A site that mixes exposed hydrophobic side chains with charged ones poses a double problem: a binder has to cover the greasy surface without stranding the charges away from water or a partner. The target here, a Clp R domain-containing protein from Acidobacteriota, presented such a site, with phenylalanines and leucines among arginines and acidic residues. All structures and binding effects below were inferred by computation, and none was observed experimentally.

Target sequence: MFESYSDRARRVIFLARLESGTRGAEMIDVDDLLAALIIEDQSQITDTLSAMLGTSGTFVGHQEHQPFLPSEVTTTVLAAIQQSPPRSEAIPESTDMPISPALSETLAAASELRERLQSKEVRPLHLFAAVLGQKSKGAQLLRDAGITEERIVDEIRREDAF

Starting binder: GVKAVLKELRKAFEEAGGHDPKKILENKELKKALREAANLSPKHANELFDAVIDFLLRLMFGSEDADDLFEELDRKIEKILEEAAAS

This is the structural model for those sequences.
């Protein structure tokens, strides 16, 4: 599932799993992924993972980058996600921590985008673009703020050229 | 040190009885091993933690045999240790 992911994207998925578990959710959902994406976009994922593992200063960050999202948008979206109660769905007994059907679609869309754009890896921006196709509260707030797939794809293409 | 990460990860996995990363990561001996491994160079510490993350994701979401995943992680750790010793 994640063999074509960059290390940054894998850390995002891992954080989404840890955060959903910490909230007591029965399943990982689109807005869990979106919250992790925002943390990575703000260059905070290394500190966040280190704090959760009790190993302050352990993870060394990748080079800092300019955030893709404006700070006002990140604040609004994170606040809305934190106010939402955990979603509870029936879980098959054989599943350790299932992903929601919407999140499954999102991950597939990110992989399809990587192939369509001929990117070497699924990166955080591929996942951002895929989230915009979803009906979650966080995704709607991004669209309301004027964040479009086209803007994200343009940035992916700039990353691919470097 | 760093070899302790593999040992403690296997113990934590067996004690958790499955693929629950919360139970695995709550293991205090694994946390201790990860903190001690952080004394590697920044490059090698990141390589180690990304290798562990990849292992846990494949364990949680993949259908691969756990023993095969542990064997692959062992090879990655040995390579990281060789690079760190040569630095």
């Amino acid at each position: 599932m994640f063999e074509s992911y960059s290390d940054r994207a894998r850390r995002v998925i891992f954080l989404a799993r840890l955060e959903s578990g910490t909230r007591g959710a029965e399943m990982i959902d689109v807005d869990d992924l979106l919250a992790a994406l925002i943390i990575e976009d703000q260059s905070q994922i290394t500190d966040t993972l280190s704090a959760m593992l009790g190993t302050s200063g352990t993870f060394v960050g990748h080079q800092e980058h300019q955030p893709f999202l404006p700070s006002e948008v990140t604040t609004t979206v994170l606040a809305a996600i934190q106010q939402s109660p955990p979603r509870s769905e029936a879980i098959p007994e054989s599943t350790d921590m299932p992903i929601s059907p919407a999140l499954s679609e999102t991950l597939a869309a990110a992989s399809e985008l990587r192939e369509r754009l001929q990117s070497k890896e699924v990166r955080p921006l591929h996942l951002f673009a895929a989230v915009l196709g979803q009906k979650s509260k966080g995704a709607q707030l991004l669209r309301d703020a004027g964040i479009t797939e086209e803007r994200i794809v343009d940035e992916i293409r700039r990353e691919d050229a470097f | 040190g760093v070899k302790a990460v593999l040992k403690e990860l296997r113990k934590a996995f067996e004690e958790a009885g499955g693929h629950d990363p919360k139970k695995i990561l709550e293991n205090k001996e694994l946390k201790k091993a990860l903190r001690e491994a952080a004394n590697l160079s920044p490059k090698h510490a990141n390589e180690l933690f990304d290798a562990v993350i990849d292992f846990l994701l494949r364990l949680m979401f993949g259908s691969e045999d756990a023993d095969d995943l542990f064997e692959e992680l062992d090879r990655k750790i040995e390579k990281i240790l060789e690079e760190a010793a040569a630095s």

Each mutant was made from the template, meaning the best design up to that point.

## Mutant 1

With Leu25Asn in helix 2 and Leu34Glu in helix 3, the binder was predicted to hold the target far less firmly. Leu25 had rested against target Phe14 and Leu53, whereas asparagine found no lasting partner. Position 34 had none before or after. The binder shifted, gaining a salt bridge from its Glu15 to target Arg17 but losing the contacts of its His19 and Pro21 with target Asp96 and Arg17. Lost hydrophobic cover was a plausible cause, though neither swap was tested alone.

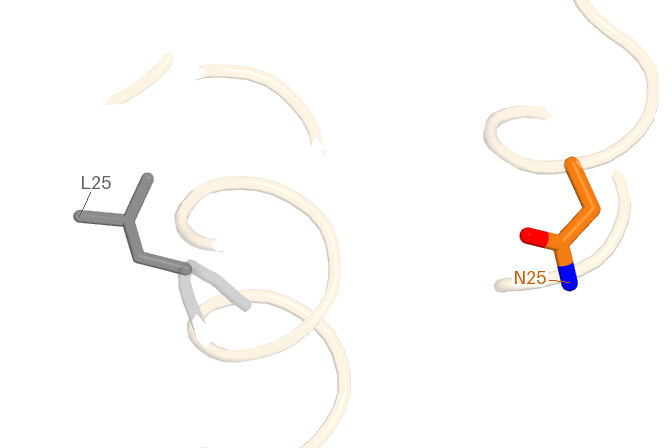
Leu25Asn, with the old binder laid onto the new pose, the old side chain gray and the new orange; target residues, blue in other close-ups, are too distant to be drawn. Here and below, any dashes link polar atoms that lie close in one sampled model; only those that persist from model to model count as bonds in the text.

## Mutant 2

The computed effect of Asn46Tyr and Asp50His, both in helix 4, was strongly unfavorable. Both original residues had engaged target Arg11, Asn46 by a hydrogen bond and Asp50 by a salt bridge. The mutant could not be placed reliably. Losing these partners for the arginine probably outweighed any relief from removing a negative charge beside target Asp7.

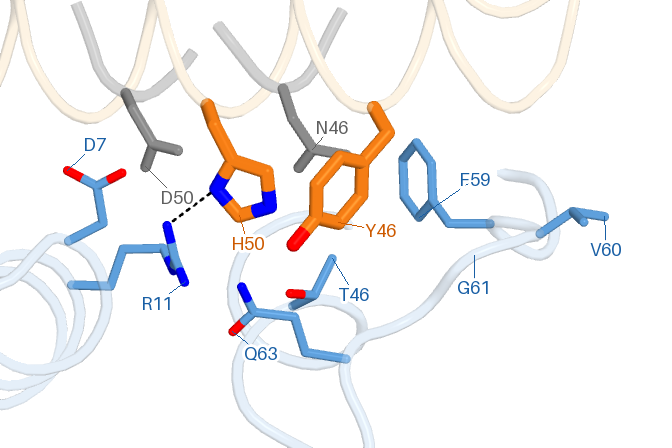
Asn46Tyr and Asp50His, with target Asp7, Arg11 and Val60.

## Mutant 3

His19Phe in a loop, with Phe49Tyr and Ile53Met in helix 4, rendered the binder far less potent in predicted binding. His19 had hydrogen-bonded to target Asp96, Phe49 had met target Phe59, and Ile53 had lain against target Arg10 and Phe14. No trustworthy complex emerged, so the damage could not be traced to any one swap.

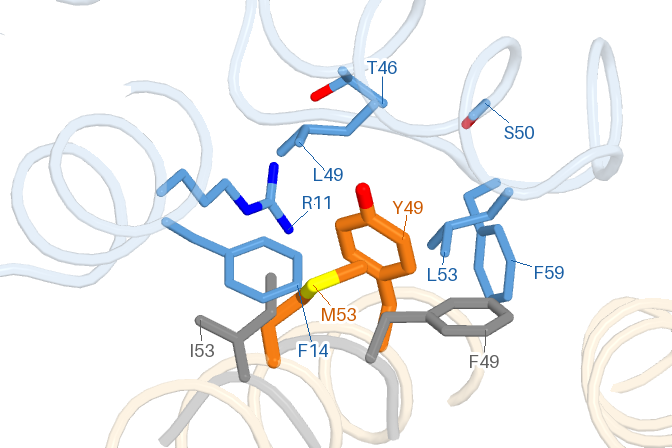
Phe49Tyr and Ile53Met, with target Arg11, Phe14, Leu53 and Phe59.

## Mutant 4

With Ala38Val in helix 3 and Phe61Met in helix 4, the modelled grip was much weaker. Valine made fuller contact than alanine, reaching target Thr58 and Phe59. Methionine, however, kept only target Met1 and Phe2, giving up the ring's contacts with target Ile28 and Ile99. Binder Leu57 and Pro21 also lost contacts. A flexible chain may have filled this hydrophobic pocket less well than a broad ring.

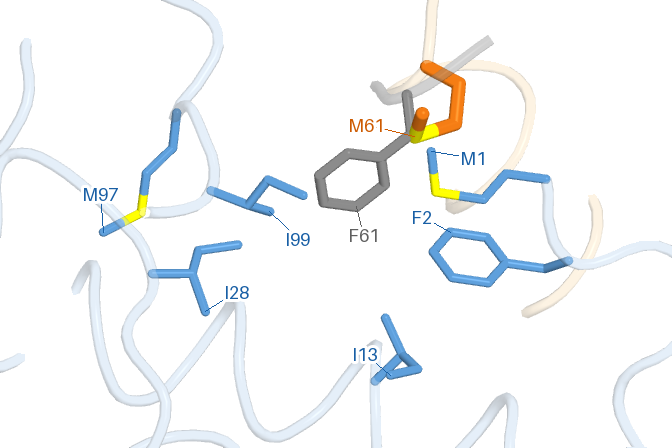
Phe61Met, with target Met1, Phe2, Ile28 and Ile99.

## Mutant 5

The predicted effect of Pro21Leu and Glu26Lys, both in helix 2, was favorable. Leucine kept proline's contact with target Arg17 and added a backbone-to-backbone hydrogen bond with target Glu93. Replacing proline frees a backbone NH and relaxes the local geometry, which may have allowed that bond. Position 26 made no persistent contact in either form, but its charge reversal could have contributed. Both swaps entered the template.

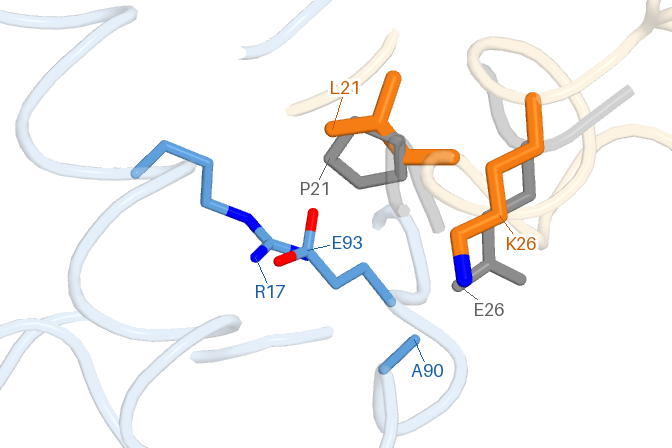
Pro21Leu and Glu26Lys, with target Arg17, Ala90 and Glu93.

## Mutant 6

Ala45Glu in helix 4 made the design a less potent binder in the model. Alanine had only grazed target Phe59, and glutamate pressed against it. The added contact probably did not repay the cost of drawing a carboxylate out of water beside an aromatic ring.

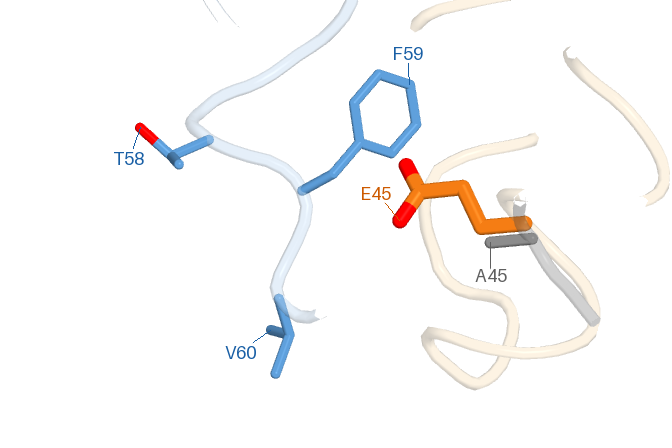
Ala45Glu, with target Thr58, Phe59 and Val60.

## Mutant 7

With Asp20Gln in a loop, Leu21Ile in helix 2 and Leu56Phe in helix 4, the binder was expected to hold less firmly. Position 20 lost a faint touch on target Glu93, and position 21 lost both target Arg17 and the backbone bond to Glu93. Position 56 stayed against target Phe14. Isoleucine branches close to the backbone and may have fitted poorly, though its effect was not isolated.

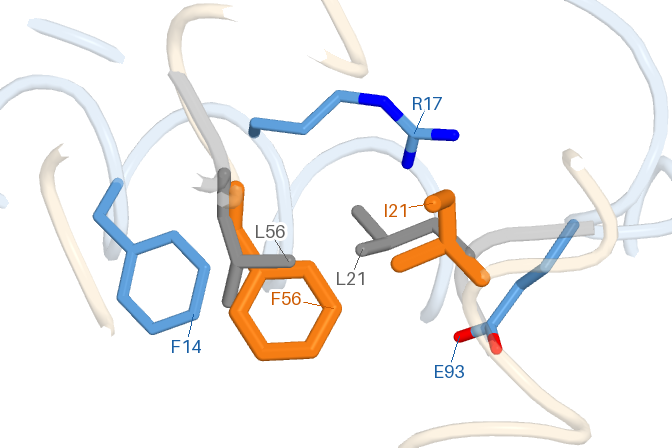
Leu21Ile and Leu56Phe, with target Phe14, Arg17 and Glu93.

## Mutant 8

Val2Ala in helix 1 had a favorable computed effect on binding. Neither residue was in regular contact with the target, so the contacts did not explain the gain. Alanine's greater preference for helices was one possibility. The swap was carried forward.

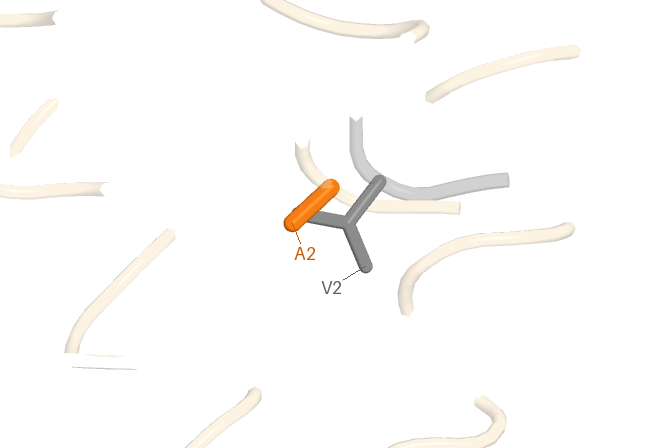
Val2Ala, with no target residue near enough to be drawn.

## Mutant 9

Leu21Met in helix 2, with Phe49Ala and Asp50Arg in helix 4, left the binder far less potent in predicted binding. No dependable arrangement of the complex was found. In the template, Leu21 had met target Arg17, and Phe49 had nestled among target Arg11, Leu49, Leu53 and Phe59, a space that alanine could hardly fill. Asp50Arg also replaced the salt-bridge partner of target Arg11 with a like charge. Either helix 4 swap could have been costly.

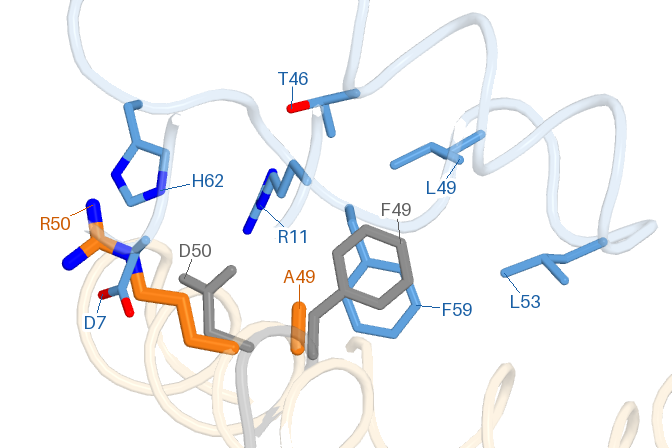
Phe49Ala and Asp50Arg, laid onto the earlier design's pose, with target Asp7, Arg11, Leu49, Leu53 and Phe59.

## Mutant 10

With Ala38Ser in helix 3, the binder was predicted to hold the target about as firmly as before. Both side chains sat against target Thr58, suggesting room for a small hydroxyl but no benefit from it. The template kept alanine.

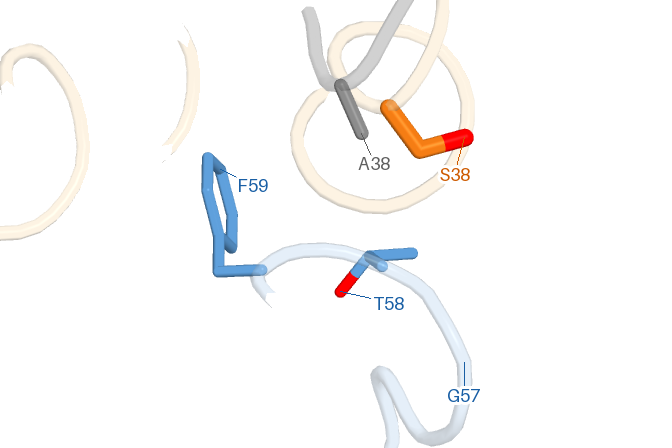
Ala38Ser, with target Gly57, Thr58 and Phe59.

## Mutant 11

The modelled effect of Lys31Arg in helix 3, with Ile53Val and Met60Leu in helix 4, was unfavorable. Arginine gained a hydrogen bond to the backbone of target Leu53, and valine retained target Arg10 and Phe14. Leucine at 60 kept target Phe14 but traded Arg17 for Thr95. The shorter helix 4 side chains may have covered the surface less well, outweighing the new bond.

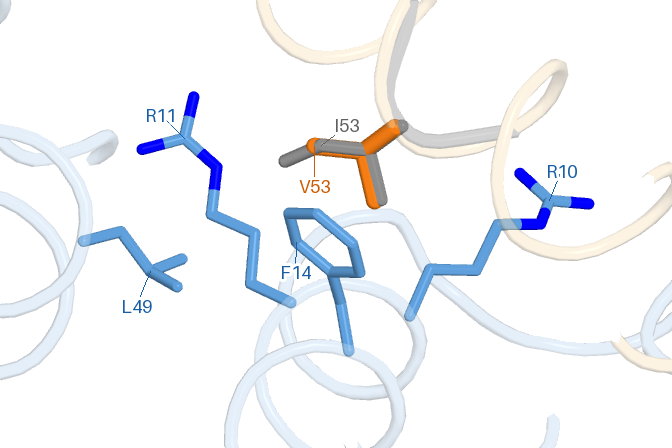
Ile53Val, with target Arg10, Arg11, Phe14 and Leu49.

## Mutant 12

Leu21Gln alone, in helix 2, rendered the binder much less potent in computed binding. Leucine had lain against target Arg17, which glutamine merely brushed. Elsewhere, binder Leu25 and Lys31 gained contacts with target Phe14 and Leu53, while binder Pro42 lost target Val60. This single swap suggested that position 21 benefited from nonpolar packing, perhaps along the arginine's hydrocarbon stem.

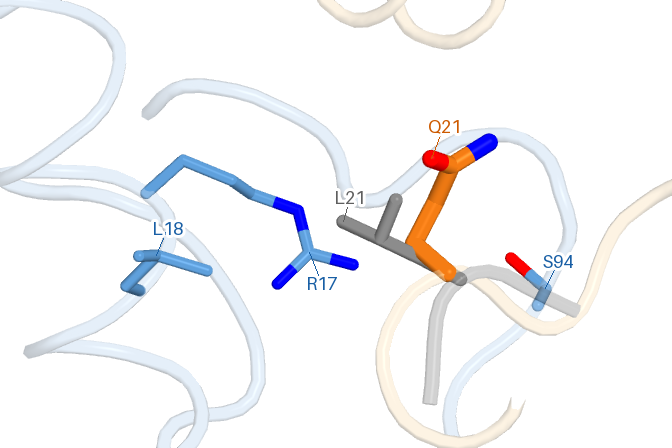
Leu21Gln, with target Arg17, Leu18 and Ser94.

## Mutant 13

With Leu21Lys, Arg35Gln and Phe61Ser, in helices 2, 3 and 4 respectively, the predicted hold was far weaker. Lysine lost target Arg17, possibly through charge repulsion, and serine kept target Met1 but lost Phe2 and Ile28. Glutamine preserved the contacts with target Thr55 and the Gly54 backbone, making it the least likely culprit. The binder also moved, and its Met60 left target Phe14.

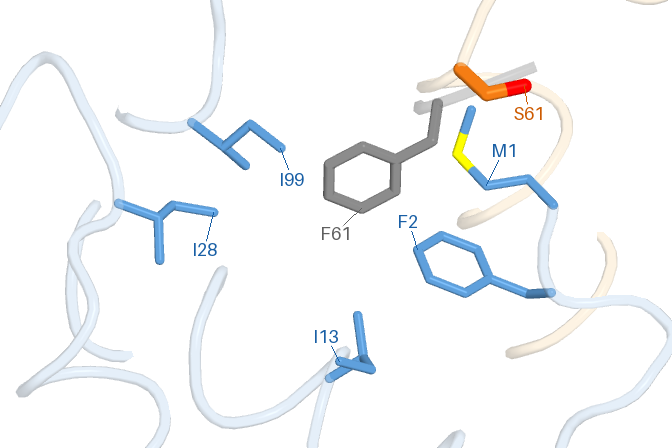
Phe61Ser, with target Met1, Phe2 and Ile28.

## Mutant 14

The computed effect of Leu56Arg, Leu57Phe and Phe61Ile, all in helix 4, was strongly unfavorable. Leu56 had covered target Phe14, Leu57 had fitted among target Phe2, Arg10, Ile13 and Phe14, and Phe61 had met target Met1, Phe2 and Ile28. The mutant's placement was too uncertain to interpret. Adding charge while reshaping this hydrophobic stretch may have spoiled the fit.

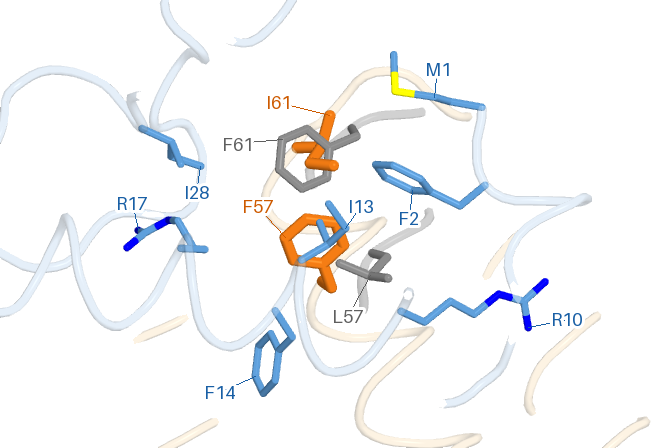
Leu57Phe and Phe61Ile, with target Phe2, Ile13, Phe14 and Ile28.

## Mutant 15

Lys31Phe, Leu34Phe and Ala38Thr, all in helix 3, made the design a far less potent binder in the prediction. Phe31 settled against target Leu53 and Thr55, which lysine had only skimmed, and Thr38 retained target Thr58. Phe34 lost leucine's contact with target Phe59 and scarcely reached Thr55. The combined bulk may have been too much for this face.

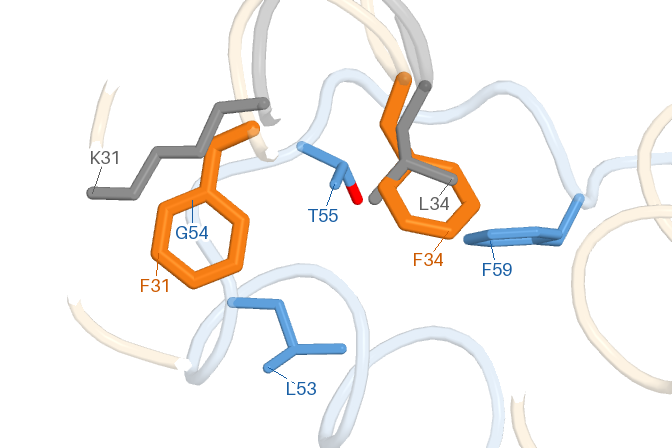
Lys31Phe and Leu34Phe, with target Leu53, Thr55 and Phe59.

## Mutant 16

With Leu30Phe and Lys31Gln in helix 3 and Leu56Phe in helix 4, the binder was predicted to hold more firmly. Glutamine lay against target Leu53 and hydrogen-bonded to its backbone. Position 30 still lacked a regular target partner, and position 56 stayed on target Phe14. Binder Leu59 and Phe61 gained target Thr95 and Ile13, while binder Pro42 and Ile53 lost target Val60 and Arg10. The new bond may have helped, but a bond to that backbone and Leu56Phe had each appeared in a losing mutant, so no swap could take sole credit. All three joined the template.

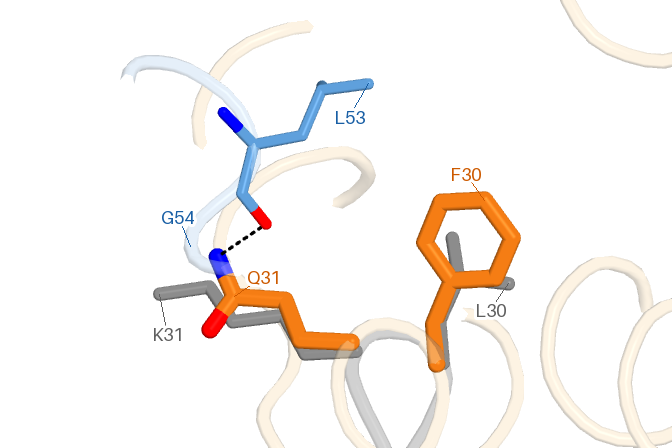
Lys31Gln and Leu30Phe, with target Leu53 and Gly54.

## Mutant 17

The predicted effect of Gln31Leu in helix 3, with Asn46Gln and Phe61Lys in helix 4, was strongly unfavorable. Leucine still touched target Leu53, but its side chain could not hydrogen-bond. Gln46 bonded to target Thr46 instead of Arg11 and the Val60 backbone. Lys61 kept only target Met1, losing Phe2, Ile13 and Ile28. Any of these changes could have contributed.

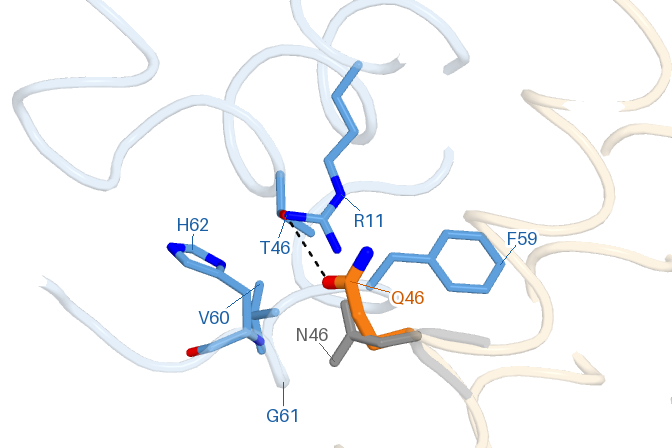
Asn46Gln, with target Arg11, Thr46, Val60 and Gly61.

## The design and the site

The best design was mutant 16, predicted to bind far better than the start and modelled with a confident interface. It carried Val2Ala, Pro21Leu, Glu26Lys, Leu30Phe, Lys31Gln and Leu56Phe.

Final binder: GAKAVLKELRKAFEEAGGHDLKKILKNKEFQKALREAANLSPKHANELFDAVIDFFLRLMFGSEDADDLFEELDRKIEKILEEAAAS

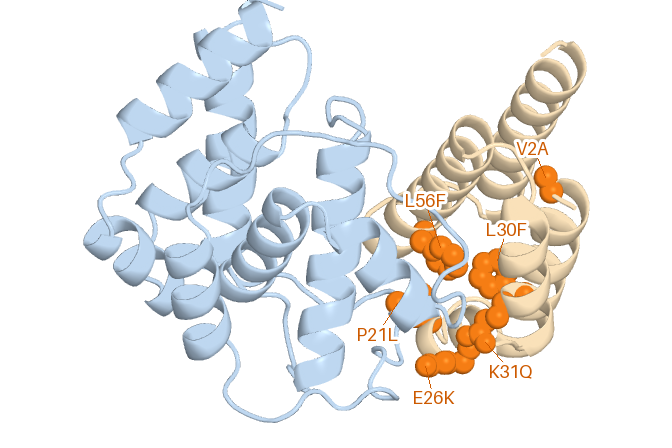
The whole final complex, with the target pale blue, the binder pale orange and side chains that differ from the start as orange spheres.

The predictions favored a hydrophobic face on binder helix 4. Its Phe49 met target Leu49, Leu53 and Phe59, while its Ile53, Phe56, Leu57 and Met60 surrounded target Phe14. Binder Phe61 reached target Met1, Phe2, Ile13 and Ile28, and every mutant lacking that ring fared far worse, though always with other swaps present. Alongside this face, the favored designs kept polar partners for the arginines: binder Asn46 and Asp50 for target Arg11, and binder Asp54 for target Arg10.

On the flanking helices, the predictions favored leucine at binder positions 21, 25 and 34. Leu21 ended up against target Thr95 rather than Arg17, with its backbone bonded to target Glu93. Binder Gln31 and Arg35 supplied hydrogen bonds to the target backbone at Leu53 and Gly54, and small residues sufficed at binder positions 38 and 45. The clearest things to avoid, each predicted to weaken binding on its own, were glutamine at 21 and glutamate at 45. Combined swaps argued more tentatively against crowding positions 34 and 38, stripping the rings from 49 or 61, and removing the partners of target Arg11.